The target is a bacterial N-(5'-phosphoribosyl)anthranilate isomerase.

Target sequence: MEPFIKVCGIQTVAEALGAIDAGANTLGFLIGLTHRAEDGISAATGKTIVEAVPDHIRTVLVTHLLDAAEIAEIARSVGVRAIQIHDDLPVVGVLELRRLLPDVELIKAIHVTGEDALQKAQEYEEYVDRLLLDSRTKDRLGGTGQTHDWNLSRKIVQTVSIPVILAGGLKPENVATAIGQVRPAGIDANSGLEQPDGTKDFDKIRAFARFGRQCRFPTT

Starting nanobody, numbered sequentially along the chain: EVQLVESGGGLVQAGGSLRLSCAASGFTGIIGPMTWYRQAPGKEREWVAAISSRGTIEYADSVKGRFTISRDNSKNTVYLQMNSLKPEDTAVYYCNVLFRAPGGLAREYWGQGTQVTVSS

The predicted pose of the binder on its target:
């Protein structure tokens, strides 16, 4: 089984194809955002990208929307194979998404900000197909802005029964250590794979993907 | 092959109580969340309550404090204890389960429904 190697914030066909060539097997699209996002795209742009990538590539709608019907409409329009629920859509909304889109993979993002993250993971794990651990939090400890303690993420991986994707501040320089400590089924990064001007850095993606092939999920 | 059989519906006066049951059979593994929905005549089906295999519970605001969901994993059965019933609780109540075969996506399964009628 291939590990989950996700590059998020894809904005163009060229970025998508370049990320795939560099070793990504999963692409994230930020669509339907009402507030600005530097790397947000329209549903029409998302559809163009999804139509241009090979069928085996997992395409992921990343959304902050809290209305399952609205999310489903966007997902159908774009033609994605998965949805990453990146905000507080309650479990009733997740059930509605599954009903509306029975063949689309559901991924719930869990914000790893404290011990309540484990409770949240356990709350959603039976409703979704994968979890994604996002350690992008407001960090007031020393001002680094990066998570340094993957112990809670490891505890979540050990506790839940579905594949867990590690995200939040990952980059080529830290991802091998993160995989070793957390033992996730996959990895995800966005800004850690960019050049200083915000464009995708395909050499960073290649290094990231190489380490990502060490990820495992027990299947038997 | 798989079946969900609801029971316990009926006619009750406002302020009364009913206990619904839904027995699940034919599944070859652990059933995930078990959920109650309801549908009044002319209205859309609405979510009522859910309980995970680990016992984590969620309720719709309209029933919170009056309804209690529980499950017996040894019997693959979910229950809905409905107290302080109101005429607006009148509906067909449906059982739903979420089940994941190894390596697959989670799938929904539905029962046929049981009628609850609350007279004023």
């Amino acid at each position: 089984m291939e590990p989950f190697i996700k590059v998020c914030g894809i904005q163009t066909v060229a970025e998508a194809l370049g990320a795939i060539d560099a070793g990504a097997n999963t692409l994230g699209f930020l669509i339907g955002l009402t507030h600005r996002a530097e790397d947000g795209i329209s549903a029409a742009t998302g559809k163009t990208i999804v139509e241009a990538v090979p069928d085996h590539i997992r395409t992921v709608l990343v959304t902050h929307l809290l209305d399952a019907a609205e999310i489903a409409e966007i997902a159908r329009s774009v033609g994605v194979r998965a949805i990453q629920i990146h905000d507080d859509l309650p479990v009733v909304g997740v059930l509605e998404l599954r009903r509306l889109l029975p063949d689309v993979e559901l991924i719930k993002a869990i914000h790893v900000t404290g011990e309540d993250a484990l409770q949240k993971a356990q709350e959603y794990e039976e409703y979704v197909d994968r979890l994604l651990l996002d350690s992008r939090t407001k960090d007031r400890l020393g001002g680094t802005g990066q998570t340094h303690d993957w112990n809670l993420s490891r505890k979540i991986v050990q506790t839940v029964s579905i594949p867990v994707i590690l995200a939040g501040g990952l980059k080529p320089e830290n991802v091998a250590t993160a995989i070793g400590q957390v033992r996730p089924a996959g990895i995800d990064a966005n800004s850690g794979l960019e050049q200083p001007d915000g464009t995708k850095d395909f050499d960073k993606i290649r290094a990231f993907a190489r380490f990502g092939r060490q990820c495992r999920f027990p299947t038997t | 092959e798989v079946q969900l059989v609801e029971s316990g519906g009926g006619l009750v006066q406002a302020g009364g109580s009913l206990r619904l049951s839904c027995a699940a059979s034919g599944f070859t593994g652990i059933i995930g969340p078990m959920t109650w929905y309801r549908q009044a005549p002319g209205k859309e089906r609405e979510w009522v309550a859910a309980i995970s295999s680990r016992g984590t519970i969620e309720y719709a605001d309209s029933v919170k404090g009056r309804f209690t969901i529980s499950r017996d994993n040894s019997k693959n059965t979910v229950y809905l204890q409905m107290n302080s019933l109101k005429p607006e609780d009148t509906a067909v109540y449906y059982c739903n389960v979420l089940f994941r075969a190894p390596g697959g996506l989670a799938r929904e399964y539905w029962g046929q429904g049981t009628q609850v009628t609350v007279s004023s």

Every structure described here, and every conclusion about binding, comes from computational prediction rather than measurement.

## Variant 1: S53K/E58W/A106Q

The starting nanobody is the first template. In its CDR2, S53 hydrogen-bonds to target E126, and E58 lies against target V91, near the like charge of E123. In CDR3, A106 touches target R98 and makes a backbone hydrogen bond to D129.

The mutations are predicted to be tolerated without clear gain, so the template stays. K53 keeps a backbone bond to E126, W58 covers V91 and E123, and Q106 bonds to R98, D129 and E126. Added contacts do not necessarily make a better design.

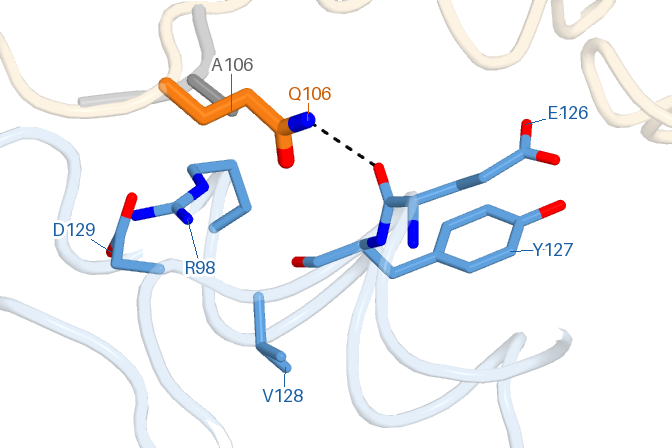
Binder mutation A106Q beside target R98 and E126 to D129, with the old side chain gray, the new one orange and target residues blue. Only one of the repeated predictions is pictured each time, with dashes for its possible hydrogen bonds; the text counts only contacts that most of the models share.

## Variant 2: T35N/R54S/L98E

T35 of CDR1 grazes target L95. R54 of CDR2 forms a salt bridge with target E125 and bonds to the T159 backbone, while L98 of CDR3 rests against target R98 and Y127.

The modelled interface deteriorates sharply, and no reliable binding geometry emerges. Plausible causes are the lost salt bridge and a new negative charge near target E126.

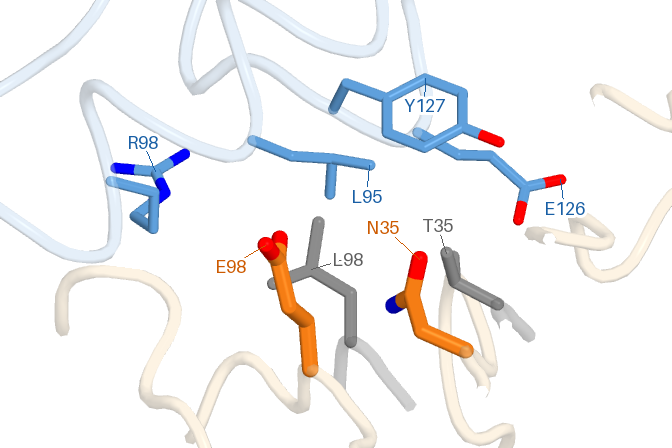
Binder mutations L98E and T35N with target L95, R98, E126 and Y127.

## Variant 3: G32A/R54S/E58S

G32 of CDR1 only brushes target E126. R54 pairs with target E125, and E58 contacts target V91.

Predicted affinity decreases greatly. A32 reaches E126, but both serines make only faint contact, and framework W110 leaves target R99. Shortening two interface side chains probably costs more than one methyl group returns.

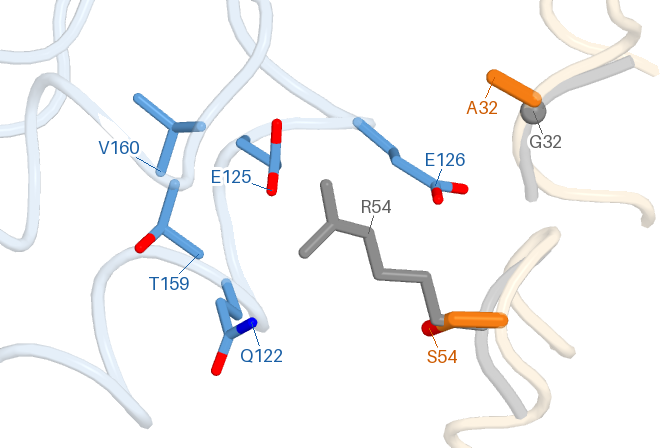
Binder mutations R54S and G32A with target Q122, E125, E126, T159 and V160.

## Variant 4: S52L/E58K/A106V

S52 of CDR2 skims target E126, E58 sits between target V91 and E123, and A106 contacts target R98 and D129.

This combination is expected to reduce affinity, even though K58 forms a salt bridge with E123, L52 meets E126 and V106 keeps the alanine's contacts. Framework W47 and W110 lose target V92 and R99, respectively, suggesting that local gains come at the expense of the wider fit.

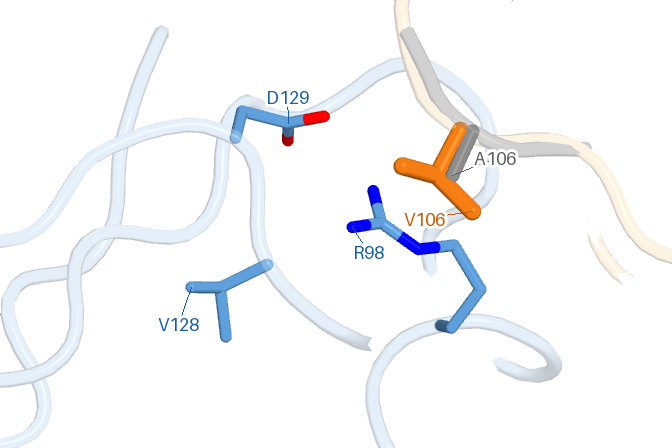
Binder mutation A106V with target R98, V128 and D129.

## Variant 5: L98F/A106G/R107K

All three positions lie in CDR3. L98 contacts target R98 and Y127, A106 contacts target R98 and D129, and R107 grazes target D103.

The changes are predicted to be severely damaging. F98 trades Y127 for E126, G106 keeps only its backbone bond, and K107 finds no lasting partner. Binder L105 and E108 also lose contacts, so an aromatic ring beside a flexible glycine may unsettle the loop.

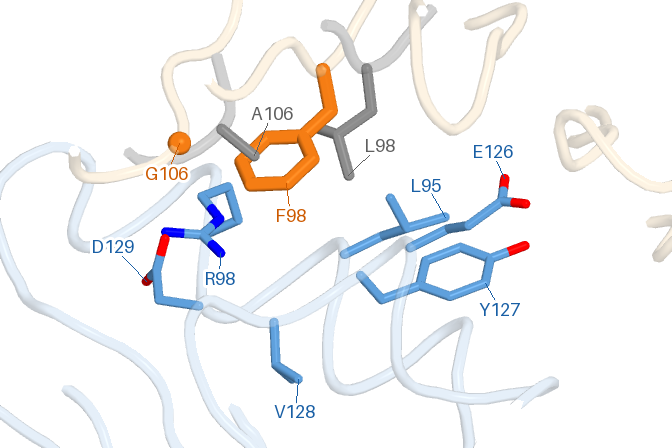
Binder mutations L98F and A106G with target L95, R98 and E126 to D129.

## Variant 6: S53R/E58H/E108D

S53 bonds to target E126, E58 lies near target V91 and E123, and E108 of CDR3 forms a salt bridge with target R99.

The modelled interface improves, and this variant becomes the template. H58 retains V91 and hydrogen-bonds to E123. R53 keeps a backbone bond to E126 and its neighbour R54 gains one, while D108 hardly reaches R99. Replacing repulsion with a hydrogen bond may help, although charge relief at 58 was not enough in earlier combinations.

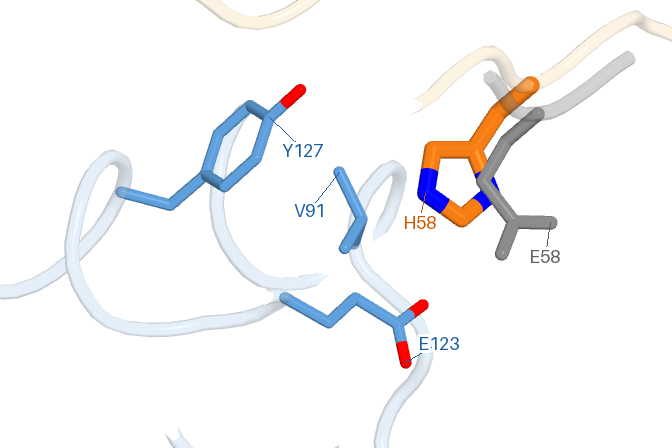
Binder mutation E58H with target V91, E123 and Y127.

## Variant 7: P33N/L98F/R107M

In the new template, P33 of CDR1 lies against target E126 and Y127. L98 contacts target L95, R98 and Y127, and R107 forms a salt bridge with target D103.

Predicted affinity decreases steeply, with no dependable placement of the nanobody. L98F has now appeared in two poor variants, but losing the proline or the salt bridge could also be responsible.

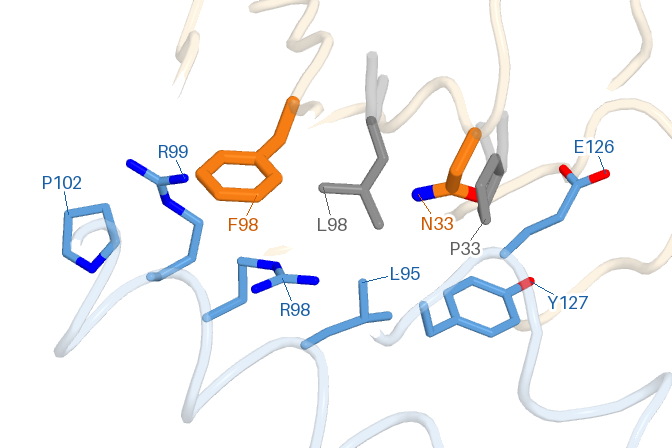
Binder mutations L98F and P33N with target L95, R98, R99, P102, E126 and Y127.

## Variant 8: P33L/R54H/R107W

P33 sits against target E126 and Y127, R54 engages target Q122, E125 and E126, and R107 pairs with target D103.

The set is predicted to be highly damaging, and the complex cannot be modelled with confidence. Both arginines that paired with target acids are gone, and leucine may be too large for position 33.

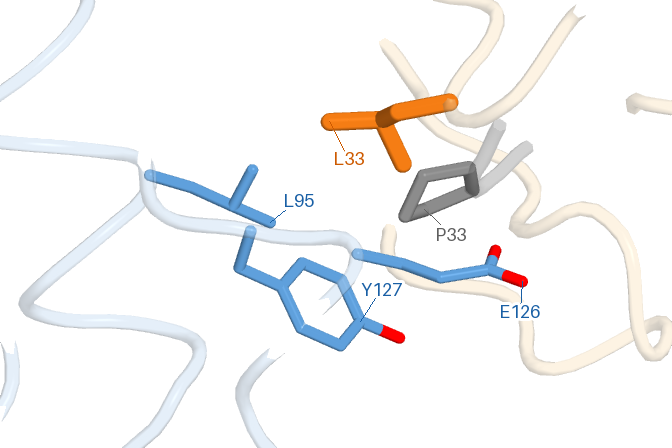
Binder mutation P33L with target L95, E126 and Y127.

## Variant 9: P33V/L98I/R100S

P33 and L98 share target Y127. R100 of CDR3 forms a salt bridge with target D129 and bonds to the V128 backbone, despite the nearby positive charge of target R98.

These mutations are expected to reduce affinity substantially. V33 preserves the proline's contacts, but I98 keeps only target R98, and S100 has no stable partner. Losing the arginine at the V128–D129 loop is a likely contributor.

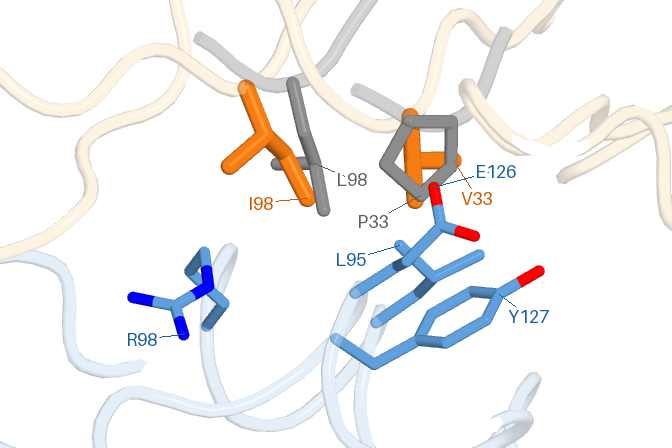
Binder mutations L98I and P33V with target L95, R98, E126 and Y127.

## Variant 10: I51R/S52P/L105Y

In CDR2, I51 brushes target Y127 and S52 contacts target E126. L105 of CDR3 lies across target D103, V104, E105 and D129.

The modelled interface deteriorates. R51 makes no steady contact, P52 only skims the target, and Y105 bonds to E105 but gives up D103 and V104. Proline may distort CDR2, since binder R54 also loses target Q122.

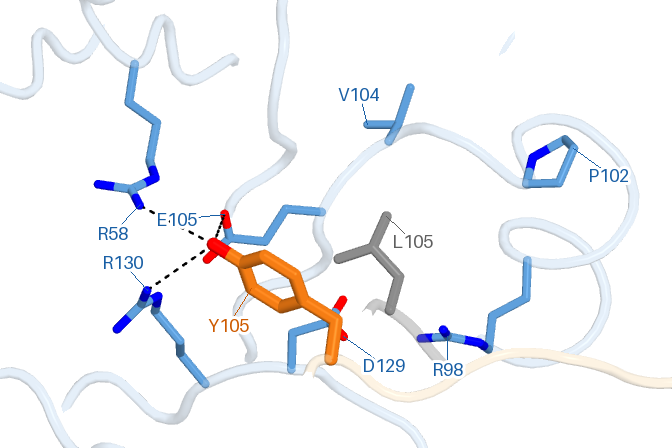
Binder mutation L105Y with target R58, R98, P102, V104, E105, D129 and R130.

## Variant 11: A50L/T56I/L98V

A50 and T56 of CDR2 lightly touch target Y127 and E123, respectively. L98 contacts target L95, R98 and Y127.

Predicted affinity is essentially unchanged, and the template is retained. L50 reaches V92 and I56 meets E123, whereas V98 largely withdraws. Either the gains offset the loss, or leucine's contacts at 98 contribute little.

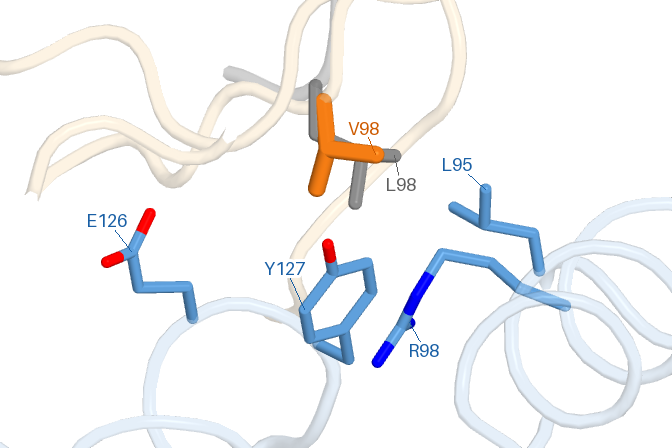
Binder mutation L98V with target L95, R98, E126 and Y127.

## Variant 12: G32F/P33A/L98R

G32 makes only glancing contact with target E126, P33 rests against target E126 and Y127, and L98 touches target L95, R98 and Y127.

The combination is predicted to be advantageous and becomes the template. The nanobody shifts, and F32 spreads over target E125, E126, S161 and I162, while A33 makes a backbone bond to E126. Despite the like charge of target R98, binder R98 bonds to the V128 backbone and pairs with D129, a role previously held by binder R100. Framework W47 gains target L95. Broader packing and a well-placed arginine probably cooperate, though their shares cannot be separated.

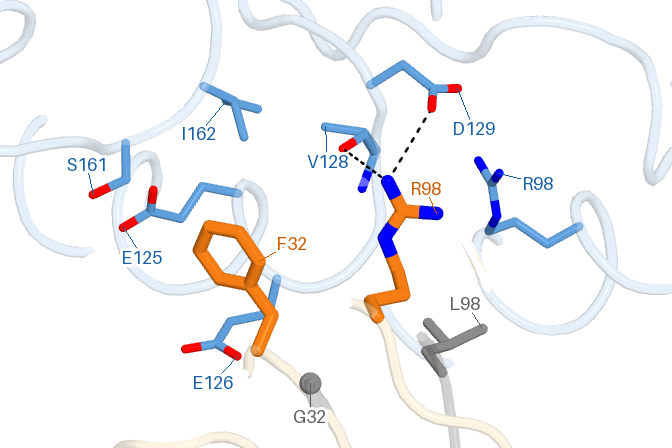
Binder mutations L98R and G32F with target R98, E125, E126, V128, D129, S161 and I162.

## Variant 13: A33P/G104E/R107K

A33 bonds to target E126 through the backbone and touches Y127. In CDR3, G104 grazes target F217, and R107 now has no steady partner.

Predicted affinity decreases. E104 skims target M1 and K107 remains free. P33 loses the backbone bond, consistent with proline's lack of an amide hydrogen, and F32 loses target S161. Alanine appears to suit the shifted arrangement better.

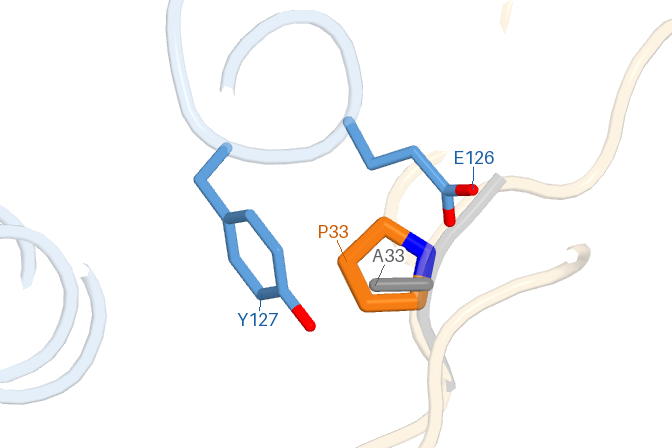
Binder mutation A33P with target E126 and Y127.

## Variant 14: R98T/L105I/D108E

Binder R98 holds the target's V128–D129 loop. L105 now contacts target M1, P163 and F217, and D108 forms a salt bridge with target R98.

The modelled interface deteriorates markedly. T98 only brushes E126, I105 disengages, and E108 touches target R98 without a salt bridge. Weakening three CDR3 attachments at once probably explains the decline, which extends to CDR2, where R53 loses a salt bridge with target E126.

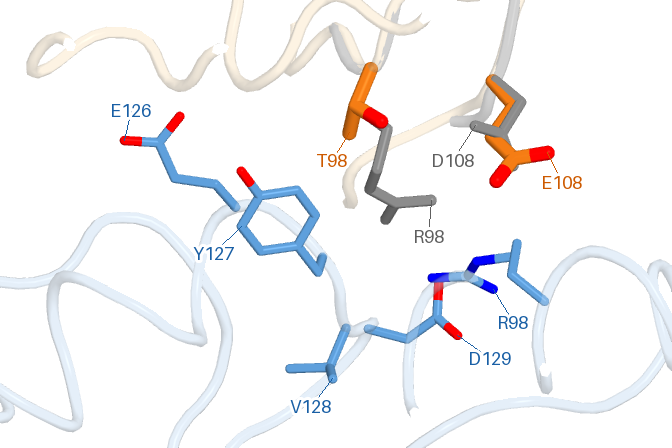
Binder mutations R98T and D108E with target R98 and E126 to D129.

## Variant 15: G55L/I57A/G104E

Neither G55 nor I57 of CDR2 contacts the target steadily, and G104 just reaches target F217.

These changes are expected to enhance affinity, and all three enter the template. The contacts do not explain why: L55 and A57 remain unengaged, E104 only grazes target M1 and F217, and binder R100 and L105 each lose a contact. An effect on loop shape is possible. G104E also occurred in the poorer variant 13, so it does not decide the outcome alone.

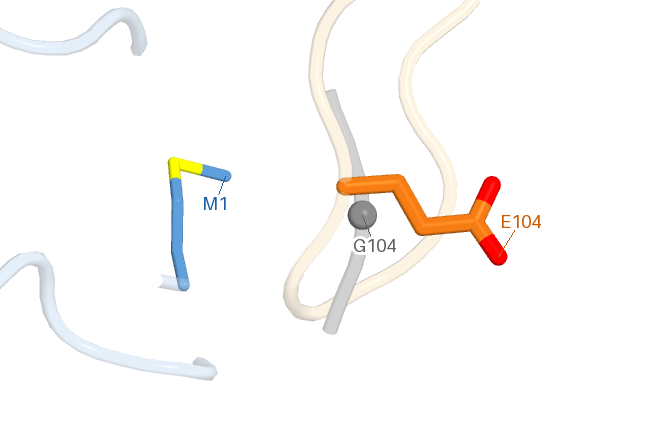
Binder mutation G104E with target M1.

## Variant 16: F32W/R54S/D108Y

F32 covers target E125, E126, S161 and I162. R54 contacts target Q122, and D108 pairs with target R98.

A large decrease in affinity is predicted. W32 loses E125, S54 scarcely meets the target, and Y108 replaces the salt bridge with a hydrogen bond and packing. Binder A33, A50 and S52 lose contacts too, perhaps because the larger ring pushes the surfaces apart, although R54S has accompanied every other decline of its own variants as well.

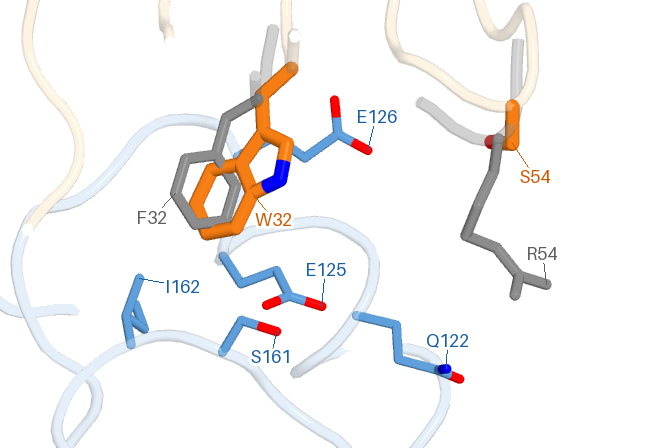
Binder mutations F32W and R54S with target Q122, E125, E126, S161 and I162.

## Variant 17: R54N/R98Q/R100K

R54 touches target Q122, binder R98 engages target Y127, V128 and D129, and R100 bonds to the target S161 backbone and contacts F217.

The mutations are predicted to be damaging. N54 has no stable partner, Q98 touches only target R98, and K100 stays near S161 and F217 without the hydrogen bond. Arginine's reach and multiple hydrogen-bond donors seem hard to replace here.

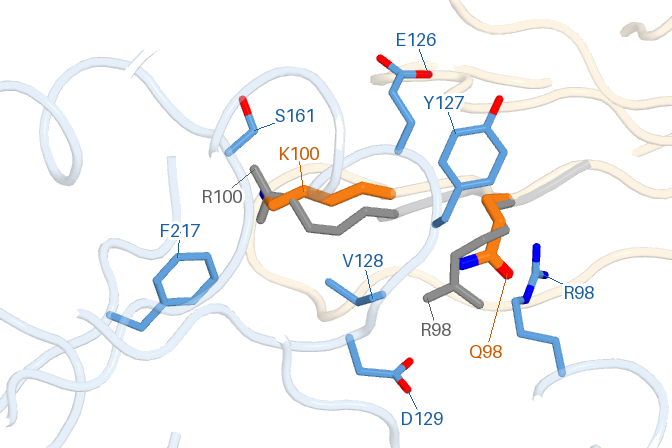
Binder mutations R98Q and R100K with target R98, E126 to D129, S161 and F217.

## What the predictions favor

The best design is variant 15, which carries G32F/P33A/S53R/G55L/I57A/E58H/L98R/G104E/E108D. Its interface is modelled with confidence, and its predicted affinity is far above that of the starting nanobody.

Final sequence: EVQLVESGGGLVQAGGSLRLSCAASGFTGIIFAMTWYRQAPGKEREWVAAISRRLTAHYADSVKGRFTISRDNSKNTVYLQMNSLKPEDTAVYYCNVRFRAPGELARDYWGQGTQVTVSS

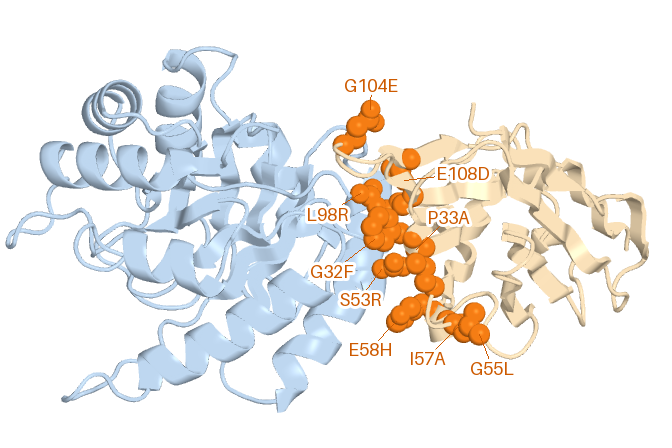
The final complex, with the target pale blue, the binder pale orange and side chains that differ from the start as orange spheres.

Because mutations came in groups, preferences at single positions are inferences. The predictions favor a binder that surrounds target E125, E126 and Y127 at the end of a helix. Binder position 32 suits phenylalanine, which extends to the target's S161–I162 loop, and position 33 suits a small residue able to make a backbone hydrogen bond. Arginines match the target's acids and exposed backbone: binder R53 pairs with E125 and E126, R98 with D129 and the V128 backbone, and R100 with the S161 backbone. Binder R54 lies against target Q122, and every variant replacing it fares worse.

The other target helix calls for both nonpolar and acidic partners. Binder W47, A50 and H58 together cover its V91, V92 and L95, while binder D108 and framework E44 pair with its R98 and R99, respectively. Binder L105 adds packing against target M1, R130 and P163.

The predictions argue against replacing the arginines at binder positions 54, 98 and 100, enlarging 32 to tryptophan, or placing anything larger than alanine at 33 in the final arrangement. They also disfavor the combinations with leucine or proline at 52, phenylalanine or glutamate at 98, and substitutes for L105 or D108. Above all, they disfavor gaining one local contact while loosening the fit elsewhere.